Nanobody variants on the W35–Y36 helix of a winged helix-turn-helix regulator

Two aromatic residues, a tryptophan followed directly by a tyrosine, stand side by side on a helix at the centre of this site. Together they offer a binder a broad, mostly nonpolar surface with a little polarity at its edges. The target is a bacterial winged helix-turn-helix transcriptional regulator, a class of protein that typically binds DNA. The binder is a nanobody, which meets its target through three loops, CDR1, CDR2 and CDR3. Every structure and every ranking here is computed, not measured, so each effect on binding is a prediction.

Target sequence: MLELTRPDGKTVTFNCPVEASLSVVAGKWKLVILWYLRSSILRFSELRRAMPDVTQQMLTAQLRELEADGVVKRRVYPQVPPKVEYSITEFGRTLDPLVDEMYRWGGVYIAHMRGHAEKRSRRQKR
Starting nanobody sequence: QVQLVESGGGLVQAEGSLRLSCLVSGDIFDFNVLGWYRQAPGKQREFVARIFPNGFTLYADSVRGRFTISKDNSKKTLYLQMGSLQPEDTAVYYCRLDSYSDYWGQGTQVTVSS

The two are predicted to dock like this:
């Protein structure tokens, strides 16, 4: 068992490196957020419009966790109204190969499901 | 394997209009964030417009209100409708697969004469 202190000062424990990876990226939204931020610096409202199914509370929590893990940085410009932007940190960029593989495999899955639906349609028309 | 091919550039007079196209080969066009960028001589490449899979769009301040990004999923084609063109819009325009690796087109030249 490995005990670590995260950048936010909280202590976590892991049994293996896969568990550590999941502690950062698990759930539906975190990898999707990283996917959008890899090419863009985005405001909170822009992330919400890109992901309309996520609630404001959920998106806030996801971004805070990614920031606490040192993967995303939040920048506040002191103007009226305040401008808040999110971007991937240098360390967060080390996740790019994982995001790429999630995207690639997601495409494999979509093609598989489309092939399955086509086979059902052909059988029904016979 | 993804390829991006821009077309539609050319010479146009100020206040004119031009429509750029980008044909994207590949199986997952519908799911990508797609973008247009431009590079004027001696300047760094800059963001112009972006379209998200759900149709949400973003624009650089310098083109908002004059340019419209759109896509046709059935044709696997990204568009940039450019209106009220000014000499400052002169650049090589590139399409890009923003959400997946660093895939760029070869670019198409847009020249706006005064």
């Amino acid at each position: 068992m490995l005990e670590l202190t995260r950048p936010d000062g909280k202590t976590v424990t892991f049994n293996c490196p896969v568990e550590a990876s999941l502690s950062v990226v698990a759930g539906k939204w975190k990898l999707v957020i990283l996917w959008y931020l890899r090419s863009s610096i985005l405001r909170f409202s822009e992330l919400r419009r890109a992901m309309p199914d996520v609630t404001q509370q959920m998106l806030t929590a996801q971004l805070r966790e990614l920031e606490a893990d040192g993967v995303v940085k939040r920048r506040v410009y002191p103007q009226v109204p305040p401008k808040v932007e999110y971007s991937i940190t240098e360390f967060g960029r080390t996740l790019d190969p994982l995001v790429d593989e999630m995207y690639r495999w997601g495409g494999v899955y979509i093609a598989h499901m489309r092939g399955h639906a086509e086979k059902r349609s052909r059988r029904q028309k016979r | 394997q993804v390829q991006l091919v821009e077309s539609g550039g050319g010479l146009v007079q100020a206040e004119g209009s031009l429509r750029l196209s980008c044909l994207v080969s590949g199986d997952i066009f519908d799911f990508n964030v797609l973008g247009w960028y431009r590079q004027a001589p001696g300047k760094q490449r800059e963001f112009v417009a972006r379209i998200f899979p759900n149709g949400f769009t973003l624009y650089a301040d310098s083109v908002r209100g004059r340019f419209t990004i759109s896509k046709d999923n059935s044709k696997k084609t990204l568009y940039l409708q450019m209106g009220s063109l000014q000499p400052e819009d002169t650049a090589v325009y590139y399409c890009r697969l923003d959400s997946y690796s660093d895939y760029w087109g070869q670019g198409t030249q847009v020249t706006v004469s005064s």

Numbering runs sequentially along each chain. The aromatic pair is W35 and Y36 of the target. In the starting model, binder CDR2 does much of the packing: F52 lies on target Y36, L42 and A50, F56 on E46, R49 and A50, and L58 on E46. Nearby, R50 hydrogen-bonds to S40 and N54 to the backbone of R49. In CDR1, I28 packs on Y103, F31 on I110 and V33 on Y36, while N32 hydrogen-bonds to Y103. In CDR3, the backbones of D98 and S99 hydrogen-bond to S39 and W35, and Y100 packs on Y103. Each variant below is compared with the incumbent, which at first is this starting design.

The first variant joins two replacements, F56S+S99T. It ranks far worse, and the incumbent stays. F56 had covered target E46, R49 and A50, and S99 had met W35; in the variant neither new residue has a reliable placement. Serine is small and polar, so it probably cannot replace the phenylalanine's nonpolar cover, though the pair does not show which replacement matters more.

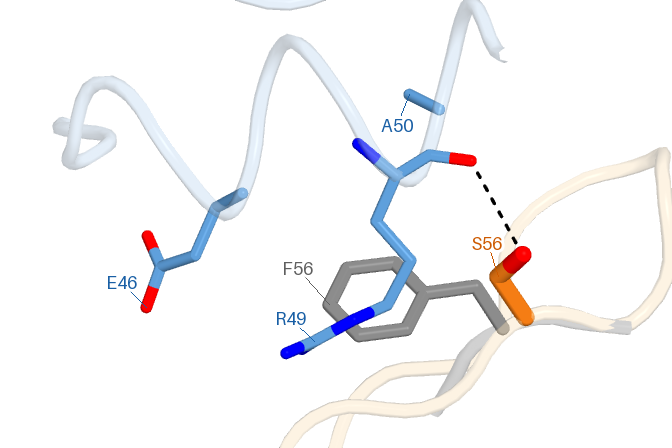
Close-up of F56S, with the old side chain in gray, the new one in orange and target residues E46, R49 and A50 in blue. The close-ups each come from a single predicted structure, whose polar contacts are dashed; the text counts only contacts that most of the models share.

F56W+S99D keeps an aromatic ring at 56 and puts an acid at 99. This is a far poorer predicted binder, and the incumbent is unchanged. Again the interface is too uncertain to read at either position. Tryptophan is bulkier than phenylalanine and may not fit the same patch, but the aspartate could equally be at fault.

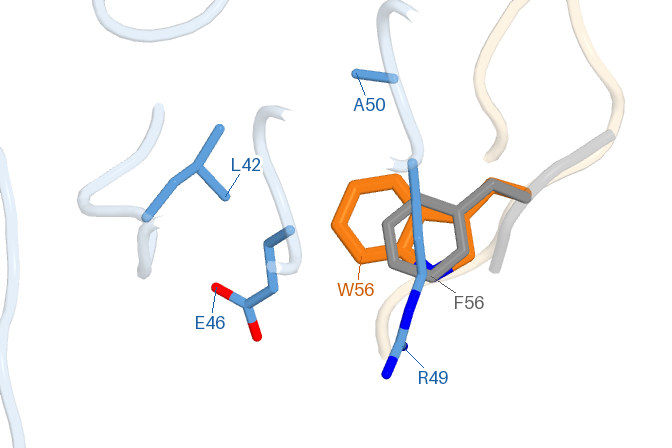
Close-up of F56W beside target residues L42, E46, R49 and A50.

P53Y is a single replacement in CDR2. It ranks worse, so the incumbent holds. P53 had made only slight contact with target W35 and Y36, and the tyrosine touches Y36 just as lightly. S99 gains packing on Y103 and Y100 on R104, but V33 loses Y36, F52 loses L42, and the D98 backbone loses its hydrogen bond to S39. The larger side chain probably disturbs its neighbours without earning a firm contact itself.

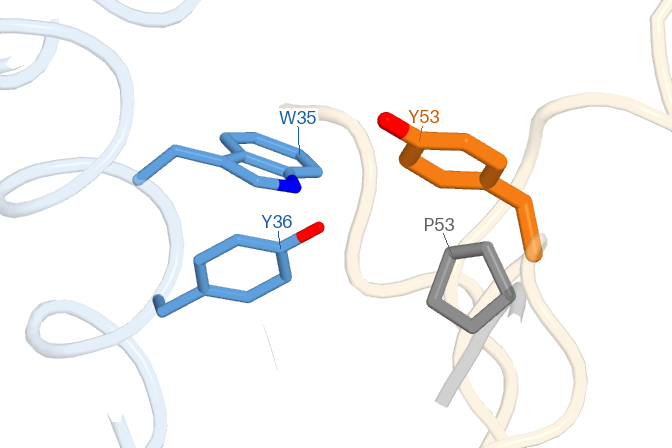
Close-up of P53Y beside target residues W35 and Y36.

F56V+D98Q changes CDR2 and CDR3 together. The result ranks far worse and is not carried forward. F56 had packed on target E46, R49 and A50, and D98 had both packed on S39 and bonded to it through its backbone; no dependable contacts replace these. Valine is smaller than phenylalanine and likely covers less, while glutamine gives up the aspartate's charge. The two effects cannot be separated.

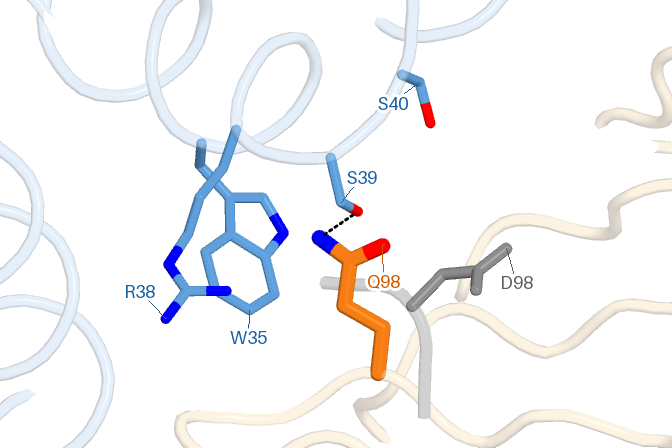
Close-up of D98Q beside target residues W35, R38, S39 and S40.

N32A+F56A trims two side chains to alanine. It is a far poorer predicted binder, and the incumbent remains. N32 had hydrogen-bonded to target Y103, and F56 had covered E46, R49 and A50. The new placements are not trustworthy, but alanine is plainly too small to supply the ring's packing, which may be part of the loss.

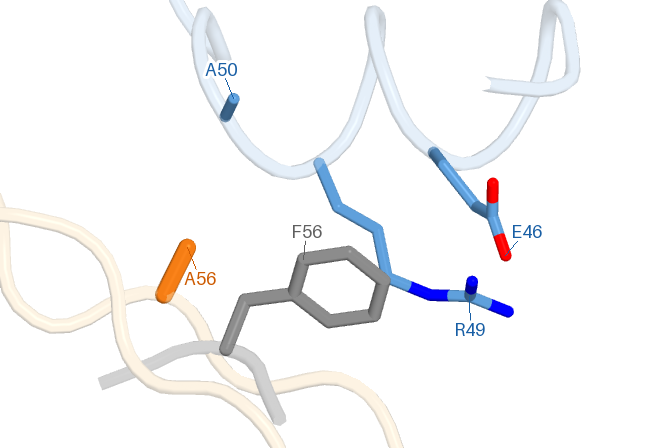
Close-up of F56A beside target residues E46, R49 and A50.

L58F stands alone, swapping one nonpolar side chain for a larger, aromatic one. It ranks far worse, leaving the incumbent in place. L58 had packed on target E46, whereas the phenylalanine has no reliable position. Since both residues are nonpolar, added bulk is the likelier problem.

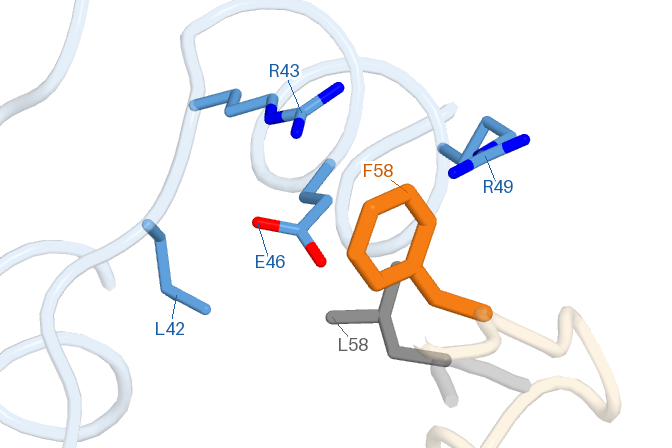
Close-up of L58F beside target residues L42, R43, E46 and R49.

I28L+D30E makes two conservative replacements in CDR1. The variant ranks better and becomes the incumbent. I28 had packed on target Y103; L28 reaches both Y103 and G107. D30 had no steady contact, while E30 forms a salt bridge with R114. Glutamate has the same charge as aspartate on a longer side chain, which may help it reach the arginine, though the gain belongs to the pair.

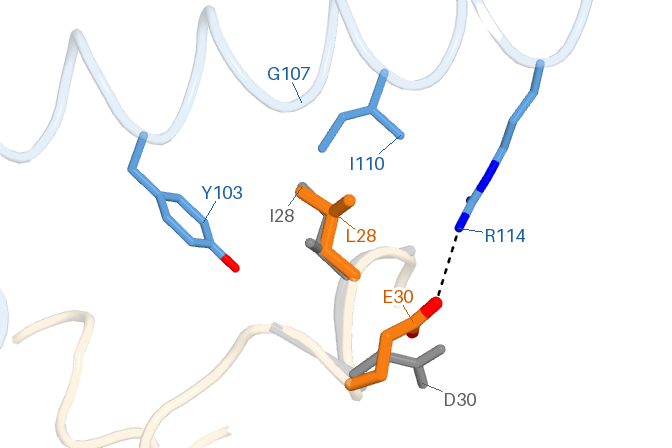
Close-up of I28L and D30E beside target residues Y103, G107, I110 and R114.

F31Y+V33E adds a hydroxyl at 31 and a negative charge at 33. It ranks far worse, and the incumbent stands. F31 had packed on target I110 and V33 on Y36, but the variant's contacts cannot be read with confidence. A charged glutamate probably suits the nonpolar face of Y36 poorly, though the tyrosine's share is unknown.

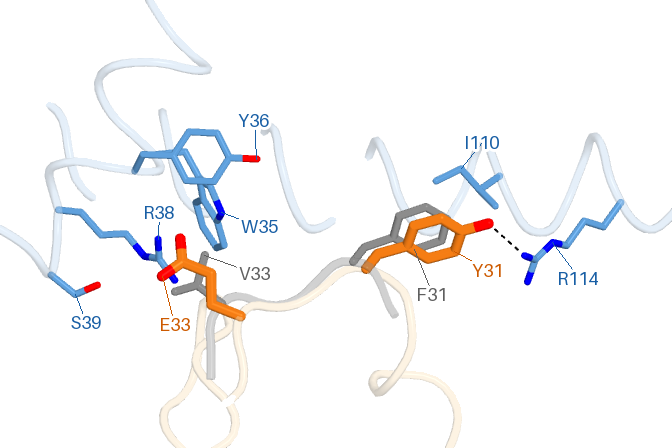
Close-up of F31Y and V33E beside target residues W35, Y36, R38, S39, I110 and R114.

E30V+S99Y removes a charge from CDR1 and adds an aromatic ring to CDR3. This is a poorer predicted binder and is dropped. Y99 gains plenty: it keeps S99's packing on target W35, adds Y103 and hydrogen-bonds to the backbone of D100, while P53 also packs on W35. However, uncharged V30 cannot form E30's salt bridge with R114, and that loss may outweigh the gains.

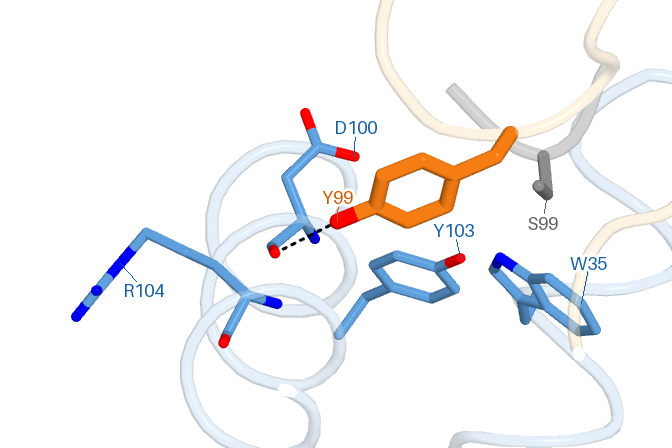
Close-up of S99Y beside target residues W35, D100, Y103 and R104.

F31Y+S99D returns to two positions already seen in other company. It ranks worse, and the incumbent is kept. Y31 still packs on target I110 as F31 did, and D99 still packs on W35 as S99 did. The D27 backbone gains a hydrogen bond to R114, but F52 loses its packing on L42. These modest shifts do not clearly explain the ranking.

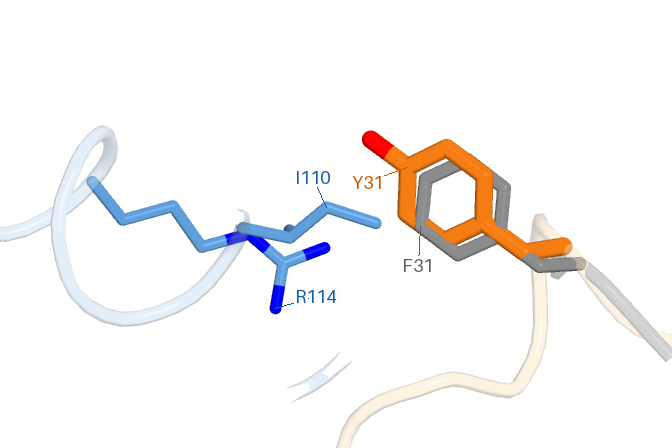
Close-up of F31Y beside target residues I110 and R114.

V33I enlarges a nonpolar side chain slightly. It ranks about the same as the incumbent, which is retained. V33 packs on target Y36, and I33 packs on both Y36 and W35. The extra contact brings no clear predicted benefit, perhaps because the change in size is so small.

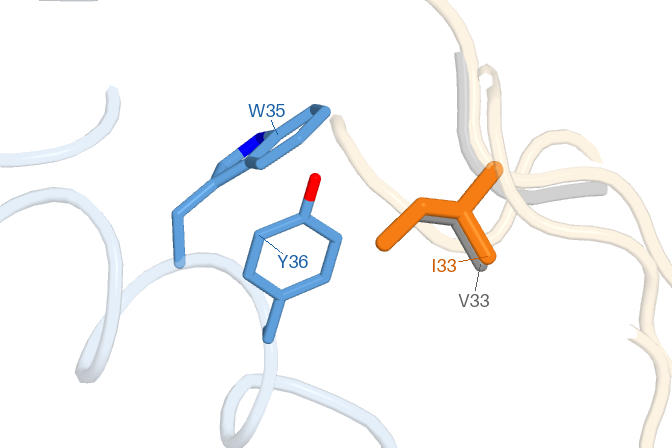
Close-up of V33I beside target residues W35 and Y36.

N54S shortens a polar side chain in CDR2. The variant is a better predicted binder and becomes the incumbent. N54 had hydrogen-bonded to the backbones of target R49 and A50; S54 keeps the bond to R49 and packs on A50 and P52. P53 also gains packing on Y36, though D98 loses its backbone hydrogen bond to S39. The smaller serine probably sits closer to the surface while remaining able to hydrogen-bond.

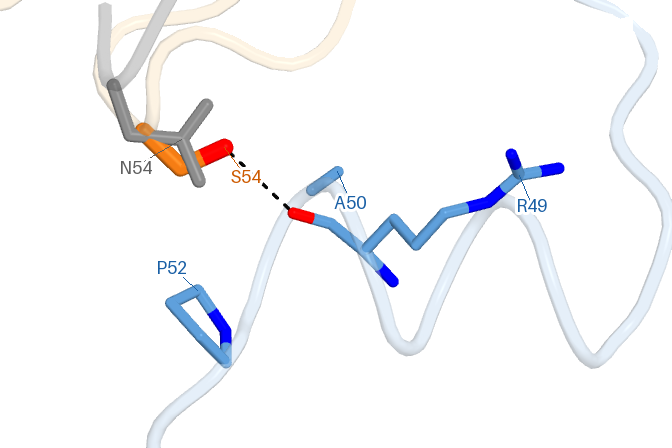
Close-up of N54S beside target residues R49, A50 and P52.

E30Y+N32I replaces two polar CDR1 residues with a tyrosine and an isoleucine. It ranks worse, so the incumbent stays. E30's salt bridge with target R114 disappears, and Y30 makes no steady contact. N32 had packed on Y103 and hydrogen-bonded to it, but I32 only grazes Y103 and W35. L58 also loses E46. Losing the charge and the hydrogen bond together plausibly costs more than the added nonpolar surface returns.

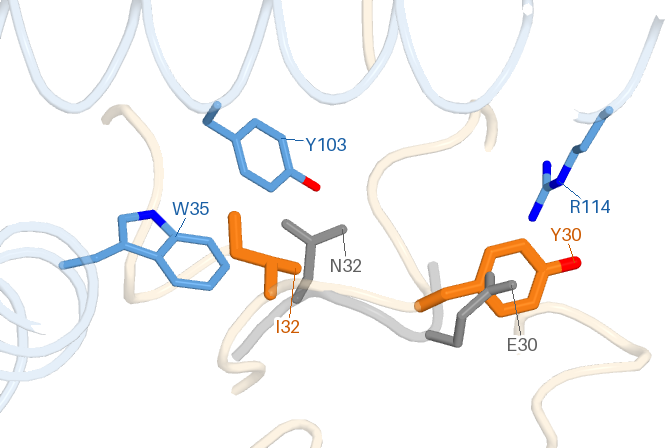
Close-up of N32I and E30Y beside target residues W35, Y103 and R114.

F52W+D98G enlarges a CDR2 ring and strips a CDR3 side chain. It is a poorer predicted binder, and the incumbent remains. W52 keeps F52's packing on target Y36, L42 and A50 and adds S40. G98, with no side chain, loses D98's packing on S39 and makes only slight contact with W35. S99 gains Y103, while L58 loses E46. The missing side chain at 98 may matter, but the tryptophan is not cleared.

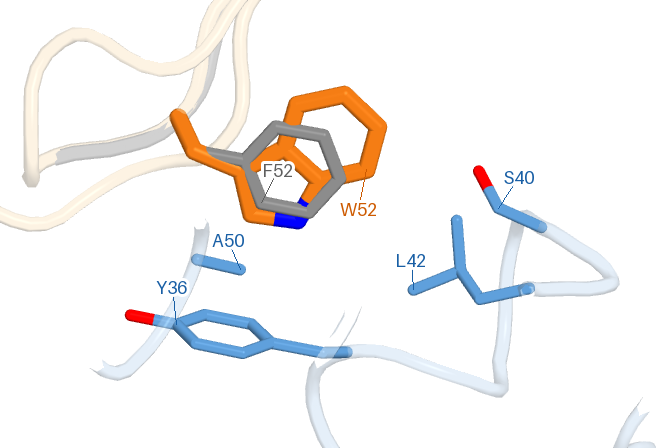
Close-up of F52W beside target residues Y36, S40, L42 and A50.

S54G+D98N removes one side chain and neutralises another. The variant ranks worse and goes no further. S54 had hydrogen-bonded to the backbone of target R49 and packed on A50 and P52; G54 has no side chain to do either and makes no steady contact. N98 meets S39 and W35 only weakly, where D98 had packed on S39. V33 gains W35, and S99 exchanges W35 for Y103.

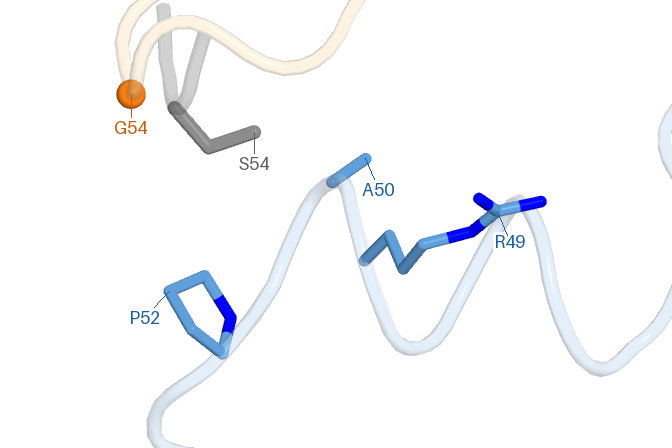
Close-up of S54G beside target residues R49, A50 and P52.

F52L+P53G takes bulk from neighbouring CDR2 positions. It ranks far worse, and the incumbent is unchanged. F52 had packed on target Y36, L42 and A50, and P53 on Y36; neither replacement has a trustworthy placement. Leucine lacks the aromatic ring and glycine lacks a side chain, so weaker cover over Y36 is a reasonable suspicion.

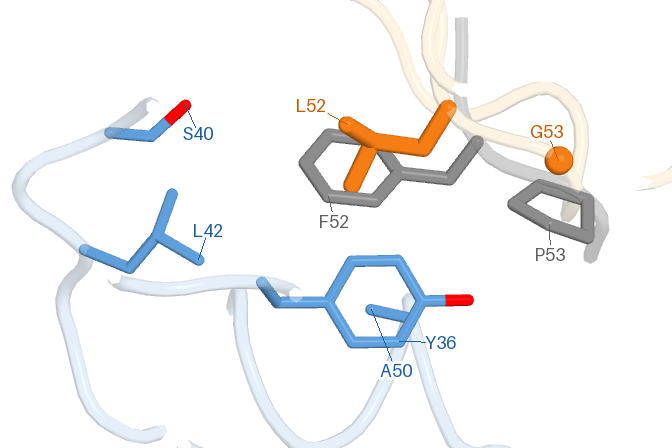
Close-up of F52L and P53G beside target residues Y36, S40, L42 and A50.

F31M+N32A exchanges an aromatic residue and a polar one in CDR1. It ranks better and becomes the incumbent. M31 packs on target I110 as F31 did, while A32 gives up N32's hydrogen bond to Y103 and barely meets it. L28 moves from Y103 and G107 to I110, D98 hydrogen-bonds to S39, and Y100 adds R104, but S99 loses W35. With contacts both won and lost, the cause of the improvement stays unclear.

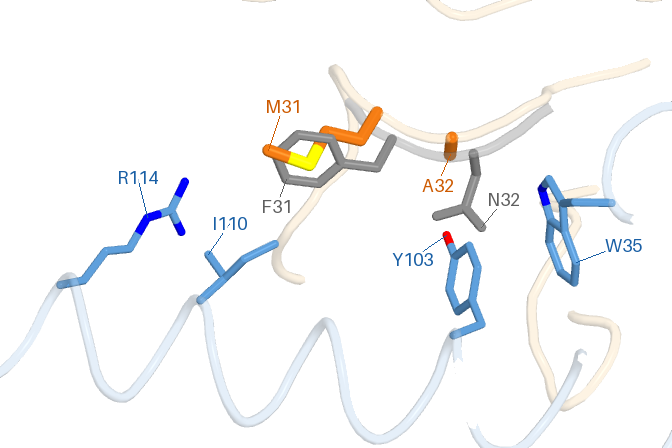
Close-up of F31M and N32A beside target residues W35, Y103, I110 and R114.

L28F+M31F places two aromatic rings in CDR1, one of them restoring the starting residue at 31. It ranks worse, and the incumbent is kept. L28 and M31 had both packed on target I110. F28 packs on Y103 and G107 instead, and F31 is left with a backbone hydrogen bond to Y103. S99 gains Y103. The bulkier rings may fit less well around I110.

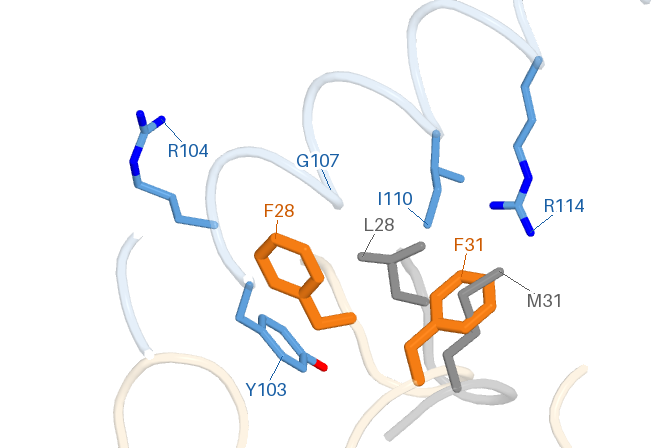
Close-up of L28F and M31F beside target residues Y103, R104, G107, I110 and R114.

The overall best is therefore the F31M+N32A variant, which also carries I28L, D30E and N54S. It ranks far better than the starting design, and its predicted interface is confident.

Final nanobody sequence: QVQLVESGGGLVQAEGSLRLSCLVSGDLFEMAVLGWYRQAPGKQREFVARIFPSGFTLYADSVRGRFTISKDNSKKTLYLQMGSLQPEDTAVYYCRLDSYSDYWGQGTQVTVSS

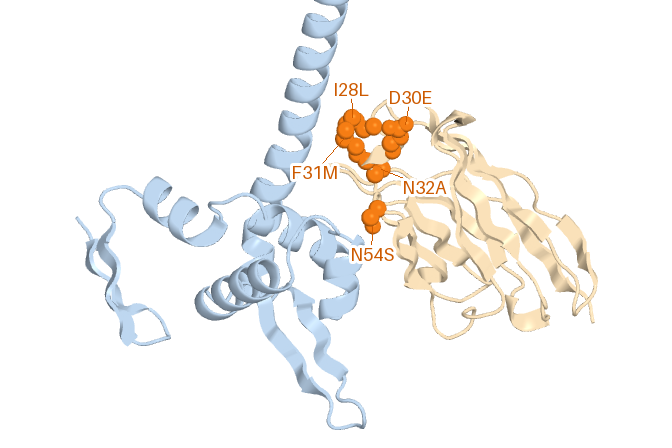
The whole final complex, with the target in pale blue, the binder in pale orange and the side chains that differ from the start as orange spheres.

What this target wants, as far as the predictions show, is a mostly nonpolar CDR2 held in place by a few polar contacts. They favor phenylalanine at 52, over Y36 and A50, and at 56, over E46, R49 and A50. Every replacement tried at either position ranks worse, though always alongside another edit. Leucine is favored at 58, where phenylalanine alone is far worse, and proline at 53, where tyrosine alone is worse. Position 54 wants a small side chain that can still hydrogen-bond: serine improves on asparagine, while glycine appears in a poorer pair. R50 is untested, but its predicted bonds to S39 and S40 argue for keeping it.

In CDR1, the predictions favor leucine at 28 and methionine at 31, both near I110, and a modest nonpolar residue at 33 against Y36, where valine and isoleucine rank alike. Alanine is acceptable at 32 beside M31. Glutamate at 30 is a more tentative choice: it arrived in an improved pair, and both variants that removed it rank worse, yet its salt bridge with R114 is not among the final model's steady contacts. In CDR3, aspartate at 98 is favored near S39, since all three replacements sit in poorer variants, and Y100 is worth keeping for its packing on D100, Y103 and R104. Serine at 99 is the safer choice, although its alternatives were never tested alone. The main things to avoid are small or polar residues at 52 and 56, extra bulk at 53 and 58, and a negative charge at 33, this last on the evidence of a single paired variant.